Researcher: The surface this binder covers is a stretch of loops, strands and helices on a transglutaminase-like domain-containing protein from Actinomycetes.

The target sequence: MNDFLASDEVIDATHPDVTATAARLRRDHPGTTDFARAAFEFARDEVKHSMDVGDPRPTVAASEVLGHGAGLCHGKAHLLTALLRAEGVPAGICYQRLADGKGGFFLHGLTAVQLDGTWYRQDPRGDKPGVTTEFSMTEERLAYQPDAAQGEADLPGVFATADPGLVAALRSTDDVIELVATGGLPGDLS

The starting minibinder: VRIERYGGIELAVEYDADGRVVDVELLAQDPDSPYTLVPVVVPPSRNNNARRADDPDRAALLV

Predicted structure:
Amino acid sequence: MNDFLASDEVIDATHPDVTATAARLRRDHPGTTDFARAAFEFARDEVKHSMDVGDPRPTVAASEVLGHGAGLCHGKAHLLTALLRAEGVPAGICYQRLADGKGGFFLHGLTAVQLDGTWYRQDPRGDKPGVTTEFSMTEERLAYQPDAAQGEADLPGVFATADPGLVAALRSTDDVIELVATGGLPGDLS
Amino acid sequence: VRIERYGGIELAVEYDADGRVVDVELLAQDPDSPYTLVPVVVPPSRNNNARRADDPDRAALLV
């Protein structure tokens, strides 16, 4: 079994709403790369970023993100990963450690997709002033480039499951905007 | 080469002069680790975004 095709509680690729959405995207874009691009654009554009729109719901699972239409970078990455897996495209989670401007760190989450045996990171964060993200199999178009001088880094590896400490933090609240404001999300992997 | 440990896994990570990952080797994984990991090298990126570290809303941007 390929762990990067698996369904779990967070990347719930077998959930009926996830499979229906992925099947529609695959029907409309039958080529594997075209499907991966369509899934990326769906997660980027059809799901609002919770901080951009002030949505306090702490969505975590791909199906929750899909159903509410909102999530943090993590939720958007969980959804993209689940959509890819639902149509047989291996995918997983990547993280970056980024400075929070207050002497601490936050984790940024994104997806890696395997196409023709090669892993490509794709960041469905979406656009805001000064930030754009695009699907790419050449030069990456991620939301952020880590600055090593500030202790920021790409955290190595593609993970088949979401970080359990991150998931626990998101599940601990009923207001994700407050959680972010109070520094309640982990700044490093468990 | 740096040794990094998280999630019950231990990695040997090689960085280039710009701090980008150029090699990863899985050294160990605890039997009860909740992670499944593939230690892959992701291609270097060139980020075209104009603003990162000096954004006044940085905390809101990162999550």

How do they fit together?

Modeller: The starting design has no reliable placement on the target. Every structure and binding effect we discuss is a computational prediction, with nothing measured. Each candidate is compared with the template, the best design so far.

Researcher: What does L37Y do, in a binder loop?

Modeller: Computed binding is essentially unchanged. With either leucine or the larger tyrosine, the pose is too uncertain to assign contacts.

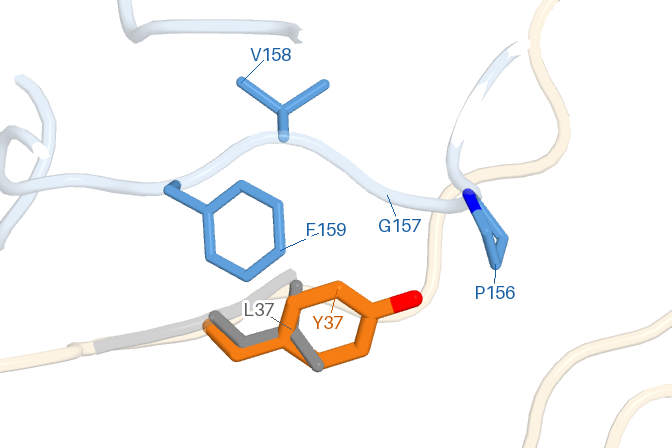
L37Y near target P156, G157, V158 and F159, with the old side chain gray, the new one orange and target residues blue. Only one of the repeated predictions is pictured each time, with dashes for its possible hydrogen bonds; the discussion ignores those that don't recur across predictions.

Researcher: And S45T/R58E?

Modeller: It is level with the template by the score. Adding a methyl group in the loop and reversing a charge in the helix leaves the placement unresolved.

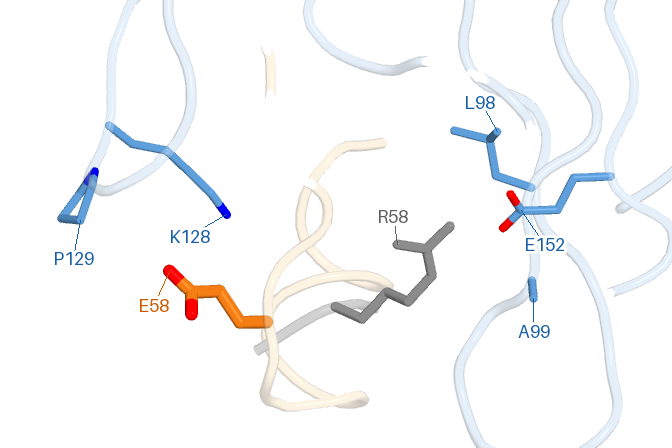
R58E with target L98, A99, K128 and E152.

Researcher: What about two loop mutations, V38M/R52Q?

Modeller: Computed binding holds steady. One lengthens a hydrophobic side chain and the other removes a positive charge, but no dependable pose emerges.

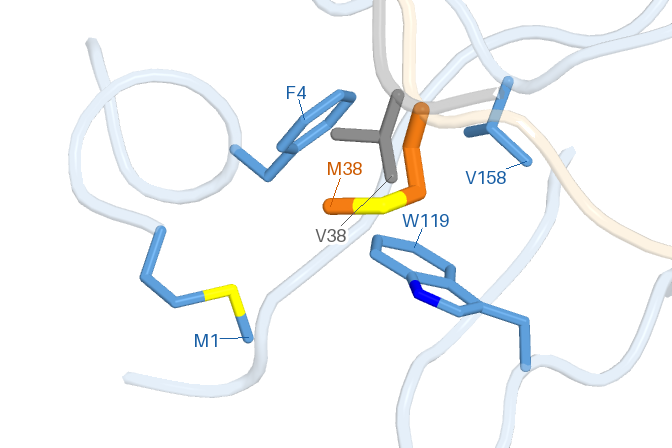
V38M with target F4, W119 and V158.

Researcher: What does V38L do?

Modeller: It is predicted to make little difference to binding. Leucine adds a carbon, and the binder still has no settled position.

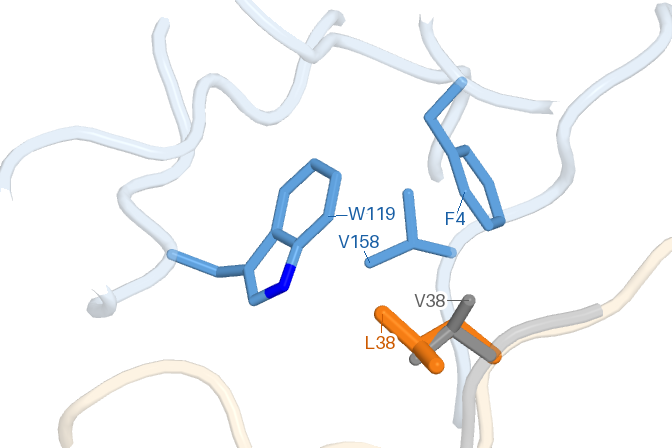
V38L with target F4, W119 and V158.

Researcher: And L62M, in the helix?

Modeller: The score puts it about even with the template. Methionine is a more flexible hydrophobic residue, but the docking remains uncertain.

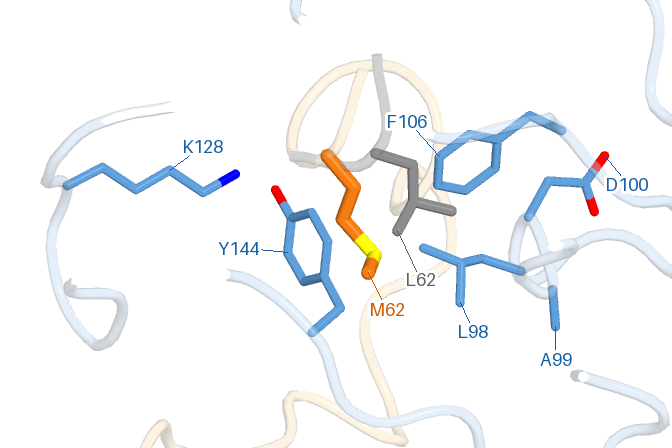
L62M with target L98, F106 and Y144.

Researcher: How does Y6R fare, in the first strand?

Modeller: Computed binding goes down. A positive charge replaces an aromatic ring, though without a trustworthy pose, contacts cannot explain the drop. The starting design remains the template.

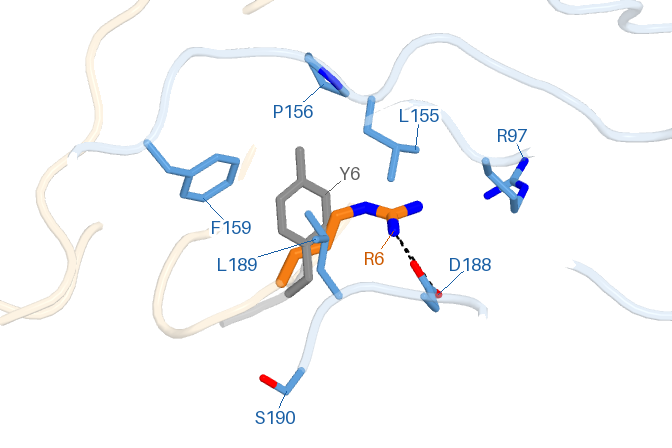
Y6R with target L155, P156 and F159.

Researcher: What happens with R52Q/A59I?

Modeller: The pair is predicted to improve binding and becomes the template. There is now a pose to interpret: I59, in the helix, rests against target D100 and F106, while Q52 makes no consistent contact. A larger hydrophobic side chain plausibly suits the F106 ring, but neither mutation appears alone, so the credit stays with the pair.

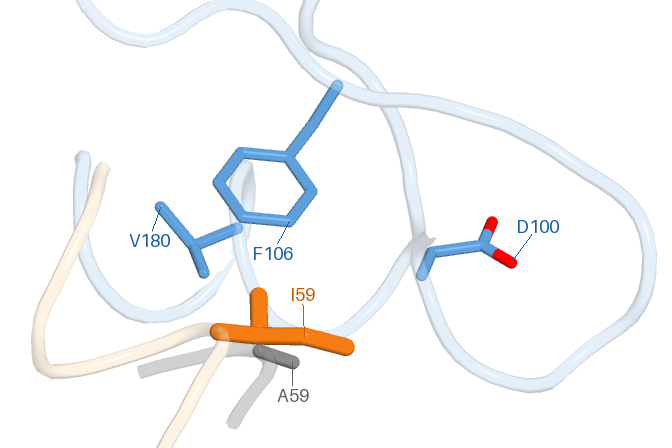
A59I with target D100, F106 and V180.

Researcher: And Y15R, in the second strand?

Modeller: It is superior by the score and is carried forward. Tyrosine only grazes target P156, whereas arginine hydrogen-bonds to the backbone of target D154. Its long reach and hydrogen-bond donors probably suit that exposed backbone. Binder N48 also gains contact with target Q145.

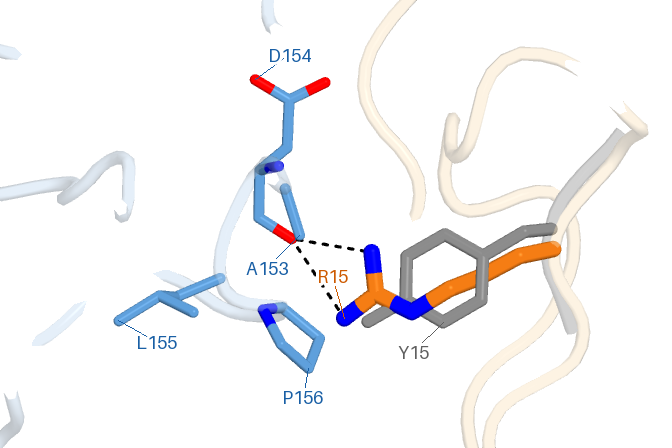
Y15R with target A153, D154, L155 and P156.

Researcher: What about V42F, in the long loop?

Modeller: Computed binding goes up sharply, making this the template. Valine only brushes target W119, R121 and E140. Phenylalanine nestles against C94, A112, W119, R121 and V158, suggesting that the ring fills a largely hydrophobic hollow that valine cannot. Binder P43 also meets target Y120, and P44 forms a backbone hydrogen bond with E140. These gains apparently outweigh lost contacts at binder T36 and N47, and the approach of binder R46 to the similarly charged target R141.

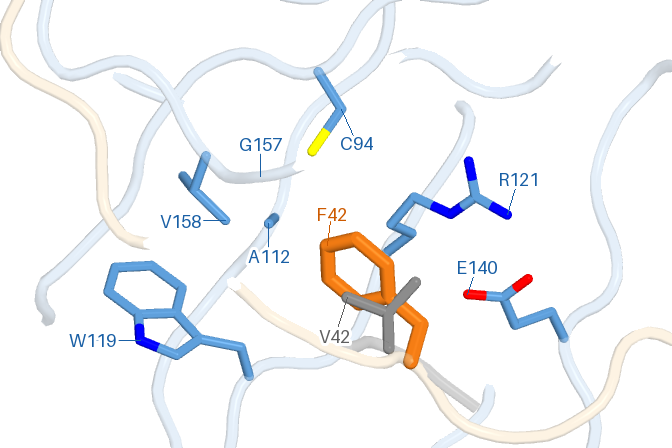
V42F with target C94, A112, W119, R121 and V158.

Researcher: What does the reversion R15Y do?

Modeller: It is predicted to impair binding, so R15 stays. The hydrogen bond to target D154 disappears, and tyrosine finds no lasting partner. Binder Y6 shifts its contacts, and V21 loses target P156. Both directions of this swap favor arginine, which supports a role for its hydrogen bond.

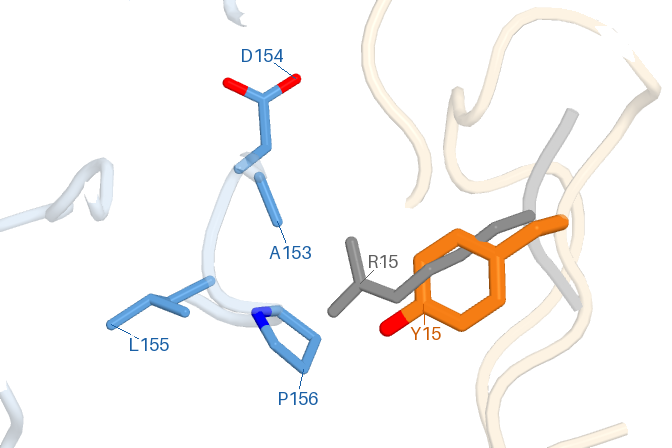
R15Y with target A153, D154, L155 and P156.

Researcher: And Y35V, in the loop?

Modeller: Computed binding barely moves, and the template keeps tyrosine. Y35 lies against target F159, D163, P164 and S190, hydrogen-bonding to D163 and the S190 backbone. Valine retains only F159. Binder T36 regains contacts with target D3 and F4, which may compensate, or the tyrosine's many contacts may simply be worth little.

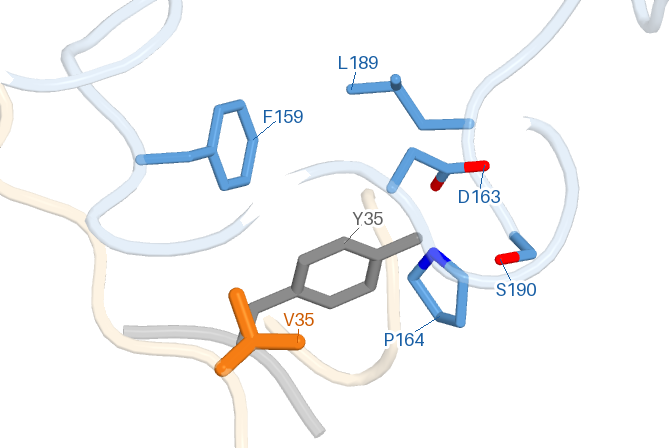
Y35V with target F159, D163, P164 and S190.

Researcher: How does V38L fare on the present template?

Modeller: This time computed binding goes up, and the mutation is kept. Like valine, leucine touches target F4 and forms a backbone hydrogen bond with V158, but it also reaches W119. Binder F42 gains target Y120, while V40 loses V158. The extra reach probably helps only once the loop is seated, which would explain the earlier neutral result.

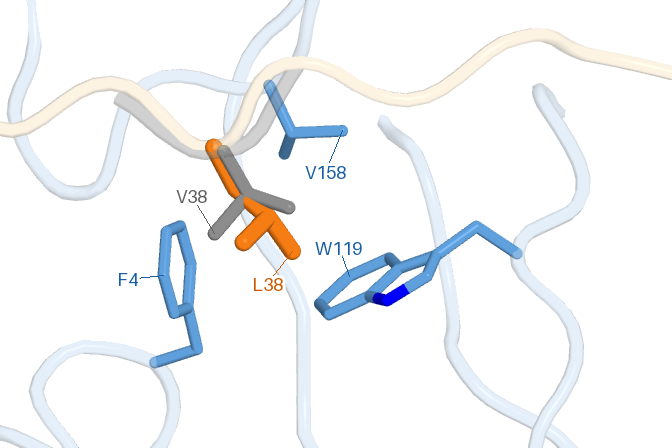
V38L with target F4, W119 and V158.

Researcher: What about A50P, further along the loop?

Modeller: This candidate is superior by the score and becomes the template. Alanine has no stable contact, and proline merely skims target G130. However, binder R51 gains a salt bridge with target D147, and Q52 hydrogen-bonds to the G130 backbone, although N47 loses target Q145. Proline restricts the backbone, so it may hold its neighbors in useful positions.

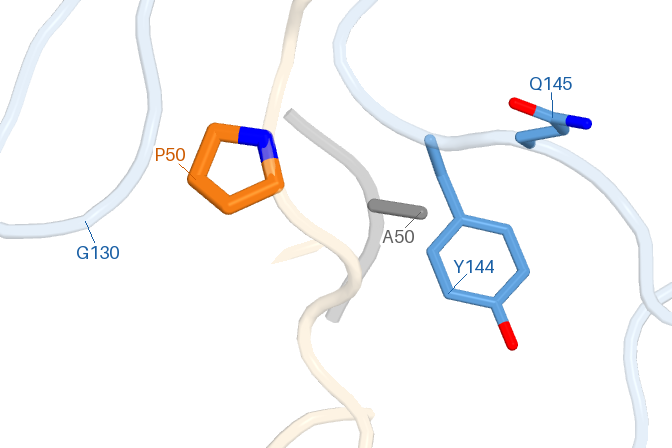
A50P with target G130, Y144 and Q145.

Researcher: And L37N?

Modeller: Computed binding goes down, so leucine stays. L37 lies along target G157, V158 and F159. Asparagine keeps F159 and adds a hydrogen bond to the P156 backbone, but gives up the other packing. Binder V24 and R51 lose contacts too. A polar amide seems a poor exchange for hydrophobic coverage here.

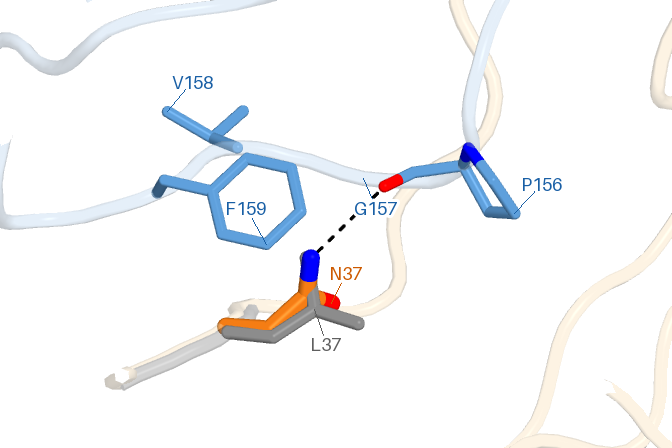
L37N with target P156, G157, V158 and F159.

Researcher: What does P50K do?

Modeller: It is inferior by the score and is not adopted. K50 makes a backbone hydrogen bond with target G130, which proline only skims, but binder Q52 loses its own bond to G130. Binder R58 also loses its hydrogen bond to target Y144, and new contacts elsewhere do not appear to compensate. Since proline outperforms both alanine and lysine, loop shape probably matters more than direct contact.

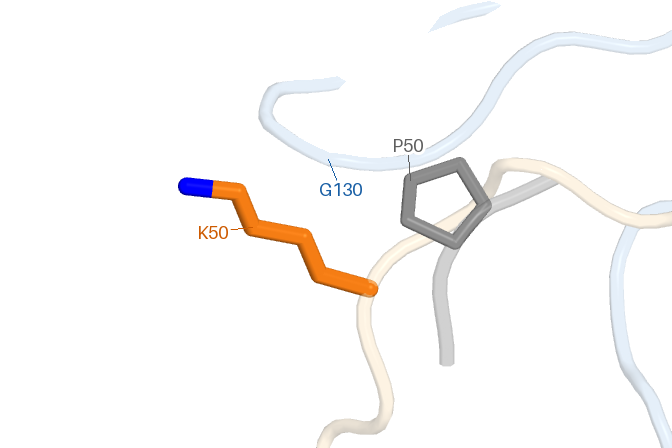
P50K with target G130.

Researcher: And E4M/N48D, in the first strand and the loop?

Modeller: Together they are predicted to impair binding, and the template stands. M4 packs against target P156, which glutamate hardly reaches, but binder Y6 loses L155 and P156. N48 hydrogen-bonds to target E139 and rests on R141, whereas D48 loses that bond and scarcely meets R141. Aspartate cannot donate the hydrogen bond and may be repelled by E139, but either mutation could be responsible.

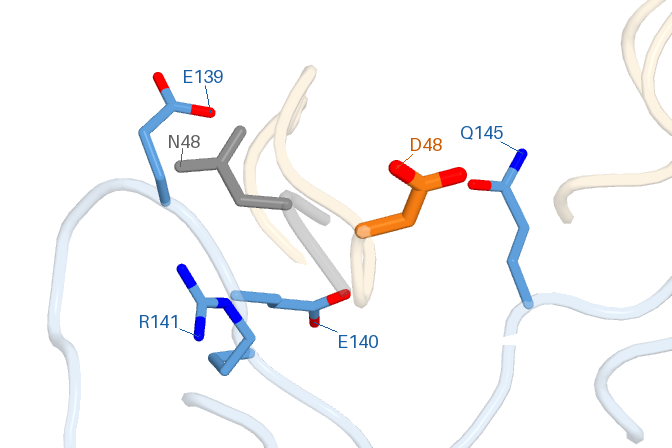
N48D with target E139, E140, R141 and Q145.

Researcher: Which design is best overall?

Modeller: The template carrying Y15R/V38L/V42F/A50P/R52Q/A59I. Its computed binding is far above that of the starting design, and its interface is confidently predicted.

Its sequence: VRIERYGGIELAVERDADGRVVDVELLAQDPDSPYTLLPVVFPPSRNNNPRQADDPDRIALLV

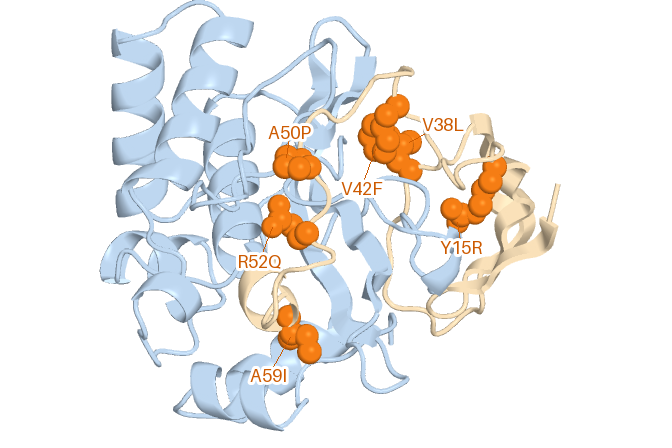
The whole final complex, with the target pale blue, the binder pale orange and the side chains that differ from the start as orange spheres.

Researcher: What does this target want from a binder?

Modeller: The predictions favor a hydrophobic loop: an aromatic ring at binder position 42 against target W119 and its neighbors, leucine at 38 reaching F4 and W119, and leucine at 37 along G157 to F159. Binder Y6, L11, V13, V21 and V24 gather around target P156, while I59, L62 and V63 cover F106, though most of these have no individual test.

Among the polar contacts, the predictions favor arginine at 15 for the target's D154 backbone. Proline at 50 appears to position R51 for target D147 and Q52 for G130. Position 35 tolerates valine despite losing many contacts.

They argue against valine at 42, asparagine at 37, tyrosine at 15 and lysine at 50. Less certainly, they disfavor arginine at 6 and methionine at 4 combined with aspartate at 48. An added hydrogen bond is also worth avoiding if it costs existing packing or disturbs the loop's other contacts.